# Fitting a nanobody to a viral helix-turn-helix protein

A surface that mixes aromatic rings, small hydrophobic side chains and charges poses a double problem: a binder must cover the nonpolar patches closely while leaving nearby charges either paired or exposed to water. The site considered here, on a viral helix-turn-helix DNA binding domain protein, was such a surface.

Target sequence: MSDHQRTLRTVAEANGWTRRVESPWSWWSESYVRETGGQSERIHLRWRQGRLTDVAAYNHIGVIVVPKRAKVREVRELLESARE

Starting nanobody (VHH) sequence: QLQLQESGPGLVKPSETLSLTCTVSGGSISDDDYYWGWIRQPPGKGLEWIGDIFRPRYGVYNPSLENRVTISVDTSKNQFSLKLSSVTAADTAVYYCARGRIKEGRRRETIVRGQGTLVTVSS

All structures and binding effects described here were computed, not measured in a laboratory. Residues are numbered sequentially along each chain rather than by an antibody scheme.

In the starting model, the binder's CDR2 loop placed F54 against target V66, R57 against target W27, Y58 against target W27 and W28, and V60 against the target's own Y58. Framework residues W49, N62 and P63 met the target around H60. Binder D33 and E66 formed salt bridges with target K68 and R42, respectively, and I102 and E104 of CDR3 also lay against target K68. Each step made one substitution in the best design so far.

## 1. Y61G

Incorporating Y61G was predicted to reduce affinity. Binder Y61, in CDR2, had only grazed target Y58, yet with glycine there the complex could not be modelled confidently. Removing the ring may have loosened the loop.

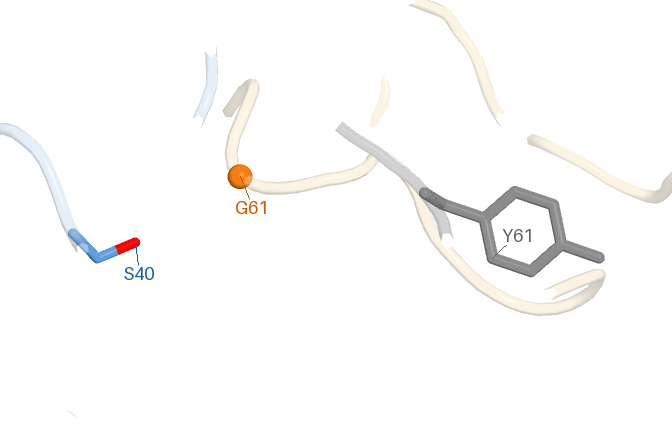
Y61G laid onto the earlier pose near target S40, with the old side chain in gray, the new residue in orange and the target's residues in blue. Here and below, any dashes link polar atoms that lie close in one sampled model; the text follows the consensus of the predictions, so the two can differ.

## 2. F54W

With F54W, the binder was expected to bind worse. Its CDR2 phenylalanine had rested on target V66, whereas the tryptophan variant had no reliable placement. The larger indole may have been too bulky for this hydrophobic patch.

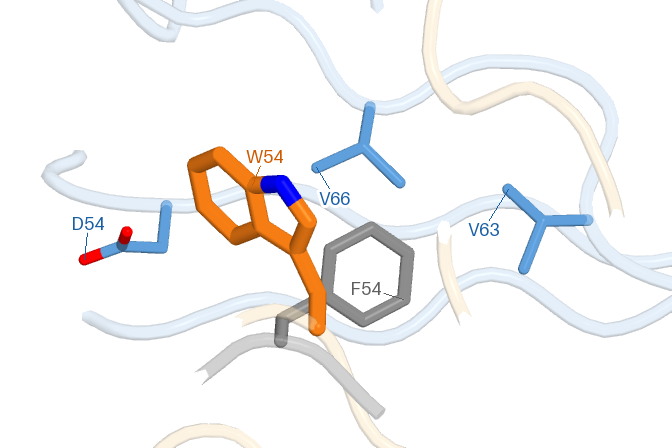
F54W with target D54, V63 and V66.

## 3. Y61T

The predicted change in binding for Y61T was a decrease. The tyrosine's faint contact with target Y58 gave way to an uncertain pose. A short, branched side chain apparently could not stand in for the ring, even though it retained a hydroxyl.

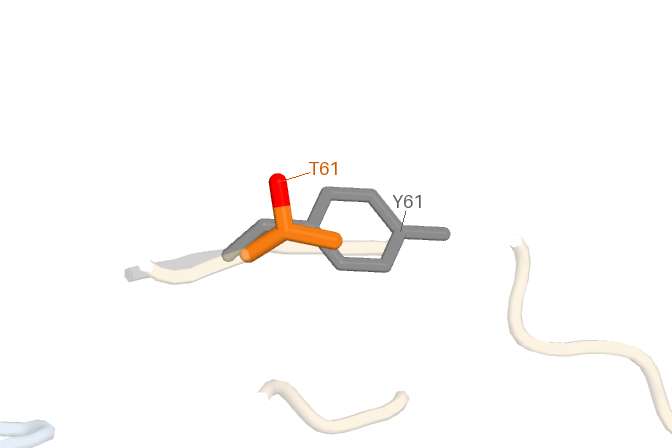
Y61T laid onto the earlier design's pose.

## 4. Y61L

Modeling suggested that, upon Y61L, the binder lost affinity. Leucine offered more hydrophobic bulk than threonine, but again no dependable pose emerged. Nonpolar character alone seemed insufficient at this position.

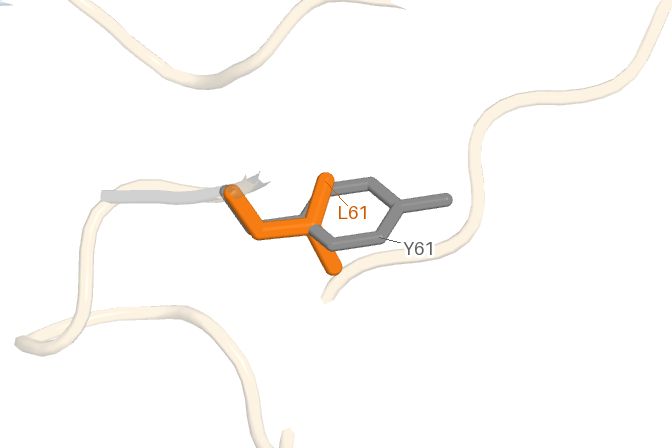
Close-up of Y61L in the binder.

## 5. D33E

Introducing D33E in CDR1 lowered the predicted affinity. The aspartate had formed a salt bridge with target K68, and the glutamate variant could not be placed with confidence. Since the charge was unchanged, the extra methylene may have spoiled the geometry.

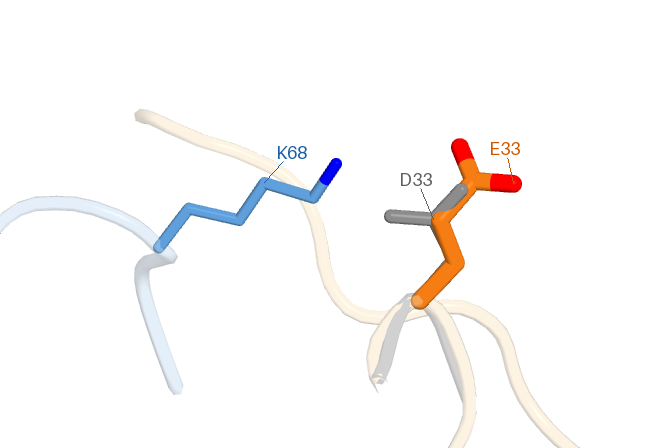
D33E laid onto the earlier pose, with target K68.

## 6. D52M

As for D52M, the modelled binder ended up binding worse. Binder D52, in CDR2, had just brushed target V63, and methionine left the pose unresolved. A hydrophobic neighbor on the target was evidently not enough to favor a longer, nonpolar side chain.

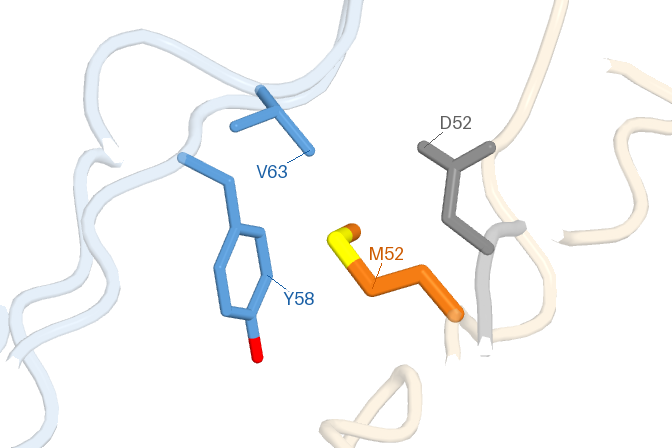
D52M with target Y58 and V63.

## 7. Y61K

For Y61K, the computed effect was weaker binding. A flexible, positively charged chain replaced the ring, and no convincing pose resulted. Glycine, threonine, leucine and lysine had all fallen short, which the marginal contact with target Y58 did not explain. The tyrosine may have supported the binder's own structure.

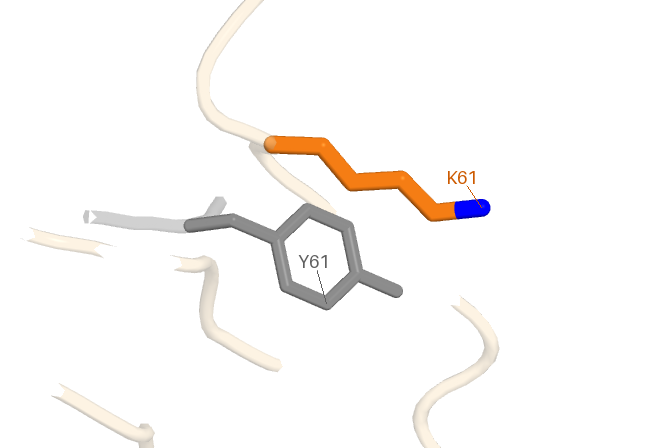
Close-up of Y61K in the binder.

## 8. E104S

Modeling indicated that the binder gained affinity upon E104S. The CDR3 glutamate had lain against target K68 and R69, while serine made no lasting target contact, so the contacts alone did not explain the gain. Perhaps the carboxylate had been partly shielded from water without a salt bridge to repay that cost. E104S was carried forward.

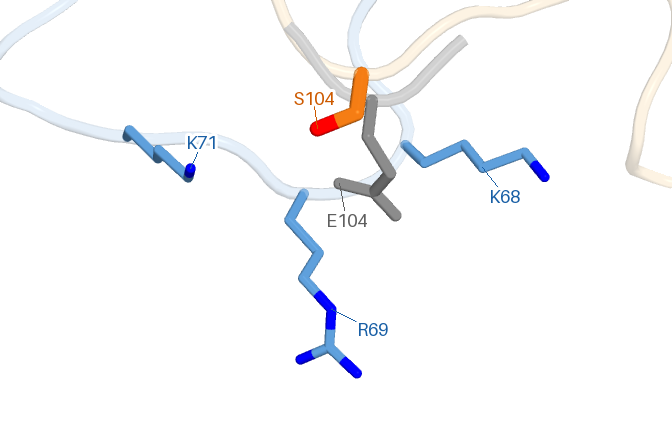
E104S with target K68, R69 and K71.

## 9. D52E

Adding D52E to the E104S design was predicted to reduce affinity sharply. The aspartate's light touch on target V63 gave way to a complex with no trustworthy pose. Glutamate and methionine are both longer than aspartate, suggesting that space at this position was limited whatever the charge.

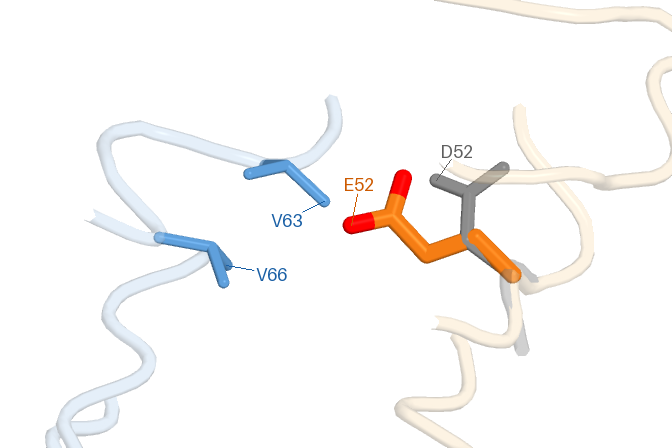
D52E laid onto the earlier pose, with target V63 and V66.

## 10. Y58F

With Y58F, the binder was predicted to bind far better. Its tyrosine had lain against target W27 and W28, but phenylalanine settled onto the target's strands, against H44, L45, R46, D54, V55 and A56. Without a hydroxyl needing room and a hydrogen-bond partner, the ring could presumably be buried there more easily.

Elsewhere, binder Y35 gained packing on target V66, binder F54 reached target A56, and binder R55 formed a salt bridge with target D54. Binder R57, P63 and R106 lost their contacts with target W27, S40 and L78, respectively. E104S+Y58F became the best design so far.

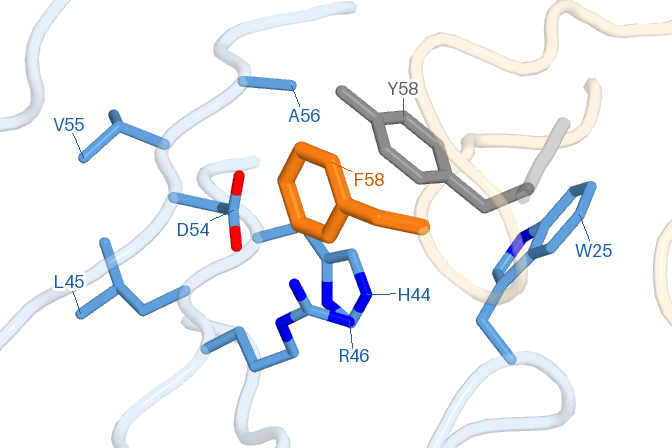
Y58F with target W25, H44, L45, R46, D54, V55 and A56.

## 11. F58M

The computed change in binding for F58M was a large decrease. Methionine reached only H44 and D54 on the target, suggesting that a flexible chain covered the strands less well than a flat ring. Binder Y35 and Y61 also lost their packing on target V66 and W25, respectively, although binder P63 regained target S40.

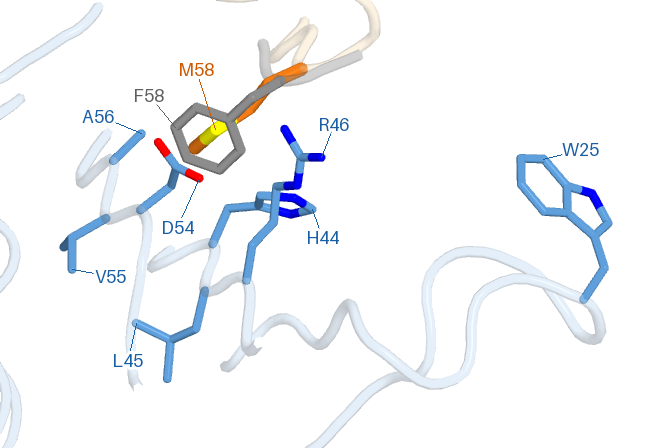
F58M with target W25, H44, L45, R46, D54, V55 and A56.

## 12. G59S

Modeling suggested that, upon G59S, the binder retained about the same affinity. The CDR2 glycine had made a backbone hydrogen bond to target W25, whereas serine only skimmed target H44. Binder Y61 also came away from target W25. These losses appeared tolerable, but with no clear gain, glycine was kept.

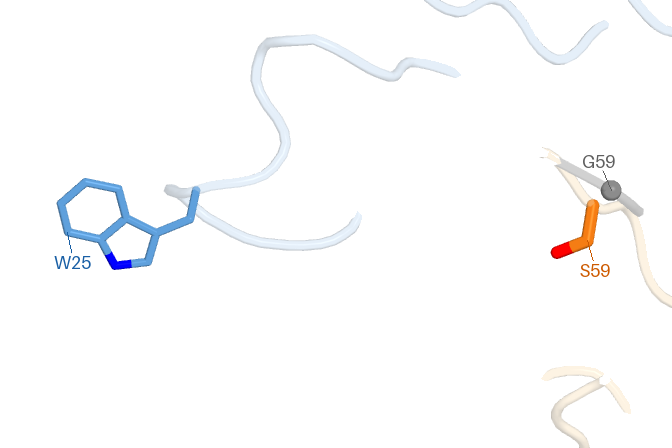
G59S with target W25.

## 13. D52M

Incorporating D52M, this time into E104S+Y58F, greatly reduced predicted affinity. The aspartate had by now packed against target V63, but methionine made only glancing contact with target Y58 and V63, and the pose shifted. Binder W49 lost target I61 and G62, and binder Y35 lost target V66. Binder R57 gained a backbone hydrogen bond to target R46, but binder E66 came near the like charge of target E22. Excess length again seemed a plausible cause.

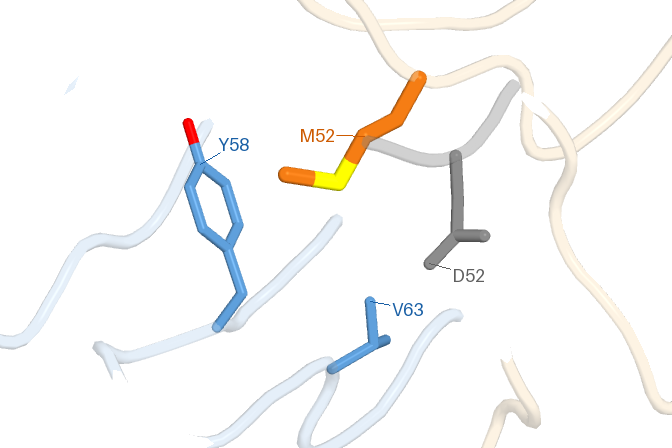
D52M with target Y58 and V63.

## 14. G59L

As for G59L, the binder was expected to bind far worse. Glycine's backbone had bonded to target W25, while the leucine variant found no reliable pose. Given that serine had been tolerated, the likely problem was bulk rather than a strict need for glycine.

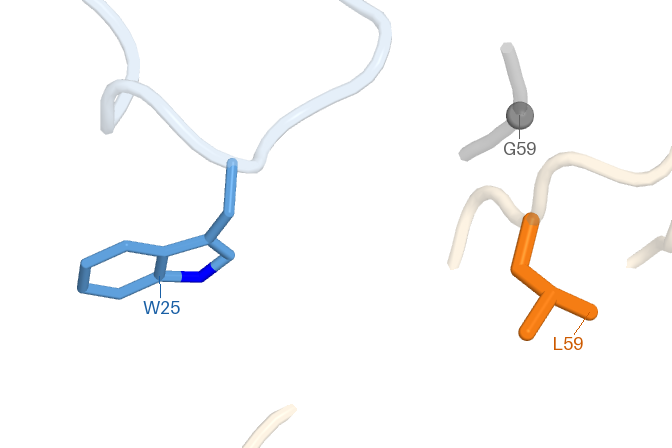
G59L with target W25.

## 15. R57W

For R57W, the predicted result was a steep drop in binding. Binder R57 had lightly touched target W25, S26 and R46, and tryptophan kept only the faint contact with R46. Binder Y35 and F54 lost packing on target V66 and A56, respectively, and the salt bridge from binder R55 to target D54 disappeared. The bulky indole may have disturbed how CDR2 sat.

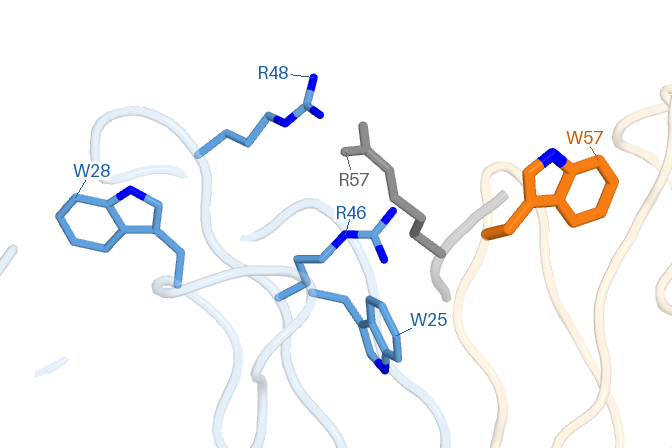
R57W with target W25, W28, R46 and R48.

## 16. G105I

In the models, the binder lost affinity upon G105I. This CDR3 glycine had grazed target I64 and V65, whereas isoleucine held no steady contact. Binder Y35 and Y61 lost target V66 and W25, respectively, and binder E66 lost a salt bridge to target R20. A branched residue may have restricted the loop enough to unsettle the wider interface.

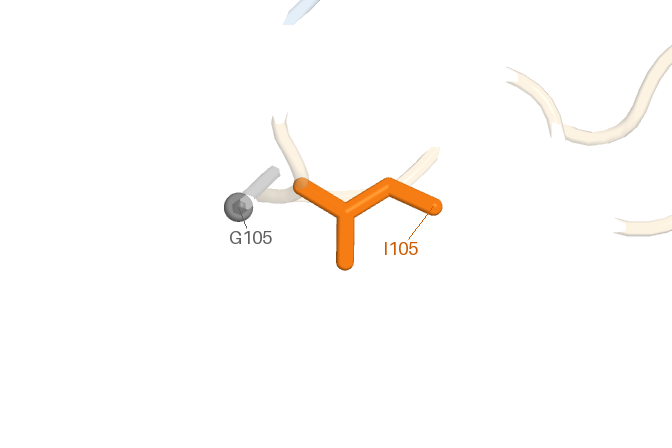
Close-up of G105I in the binder.

## 17. F58W

Introducing F58W was predicted to weaken binding greatly. Tryptophan still met target H44, R46, D54 and A56, but not L45 or V55, as though the larger ring could not sit as deeply. Binder W49 gained target N59, but binder F54, R55 and Y61 lost their respective interactions with target V63, D54 and W25.

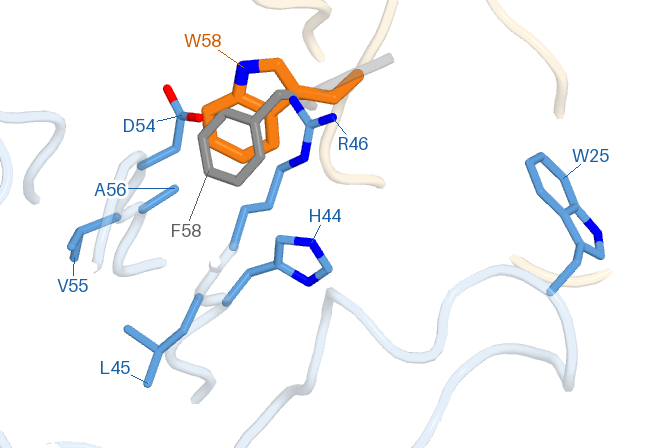
F58W with target W25, H44, L45, R46, D54, V55 and A56.

## 18. F58R

With F58R, the modelled binder ended up binding worse. It adopted a different pose, in which arginine had no stable target partner. A positive charge probably suited the ring's seat beside target R46 poorly. The contacts did not explain why the penalty was milder than for methionine or tryptophan.

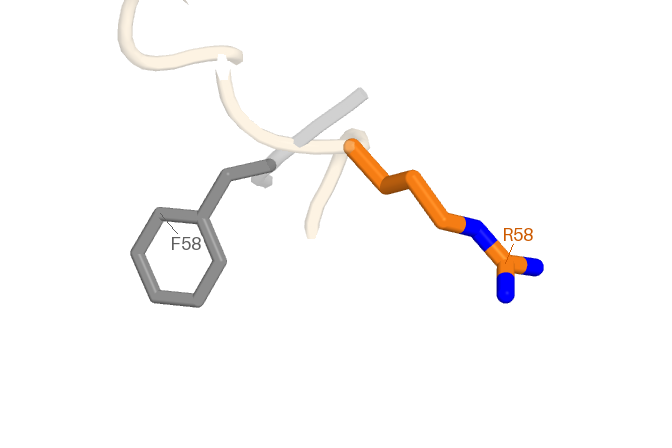
F58R, with the old binder laid onto the new pose.

## 19. R57D

The predicted change in binding for R57D was an increase. Arginine had only brushed target W25, S26 and R46, whereas aspartate packed against target R46 and formed salt bridges with both R46 and R48. Binder G59 also gained a backbone hydrogen bond to target H44. Reversing the charge probably turned repulsion into attraction, and R57D was kept.

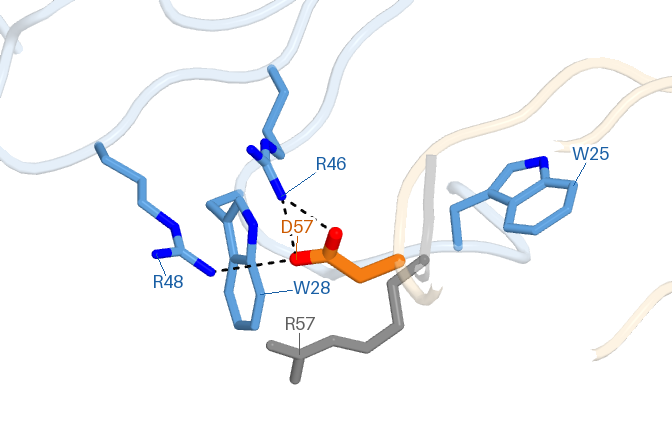
R57D with target W25, W28, R46 and R48.

## The resulting design and what the target favors

The best design overall was E104S+Y58F+R57D. It had a confidently modelled interface and was predicted to bind far better than the start.

Final sequence: QLQLQESGPGLVKPSETLSLTCTVSGGSISDDDYYWGWIRQPPGKGLEWIGDIFRPDFGVYNPSLENRVTISVDTSKNQFSLKLSSVTAADTAVYYCARGRIKSGRRRETIVRGQGTLVTVSS

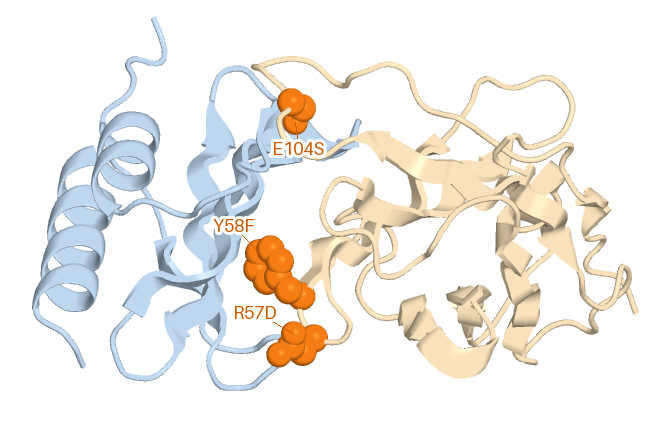
The whole final complex, with the target in pale blue, the binder in pale orange and the side chains that differ from the start as orange spheres.

The predictions favored an interface built around CDR2, with phenylalanine at binder position 58 lying across the target's strands. Tyrosine, methionine, tryptophan and arginine all did worse there. Complementary charges flanked that ring, with binder D57 facing target R46 and R48, and binder R55 facing target D54. Binder F54 covered target A56, V63 and V66, while binder D33 paired with target K68. Binder Y35, W49 and I102 added packing and binder E66 added salt bridges, although these positions, like 55, were never varied.

Elsewhere in the binder, the models preferred a short aspartate at 52, glycine or serine at 59, tyrosine at 61, serine over glutamate at 104 and glycine over isoleucine at 105. They disfavored longer side chains at 33 and 52, tryptophan at 54 and 57, leucine at 59, and loss of the ring at 61. Overall, the predictions favored a snug phenyl ring with well-paired charges beside it, and argued against adding bulk simply because a residue made little contact.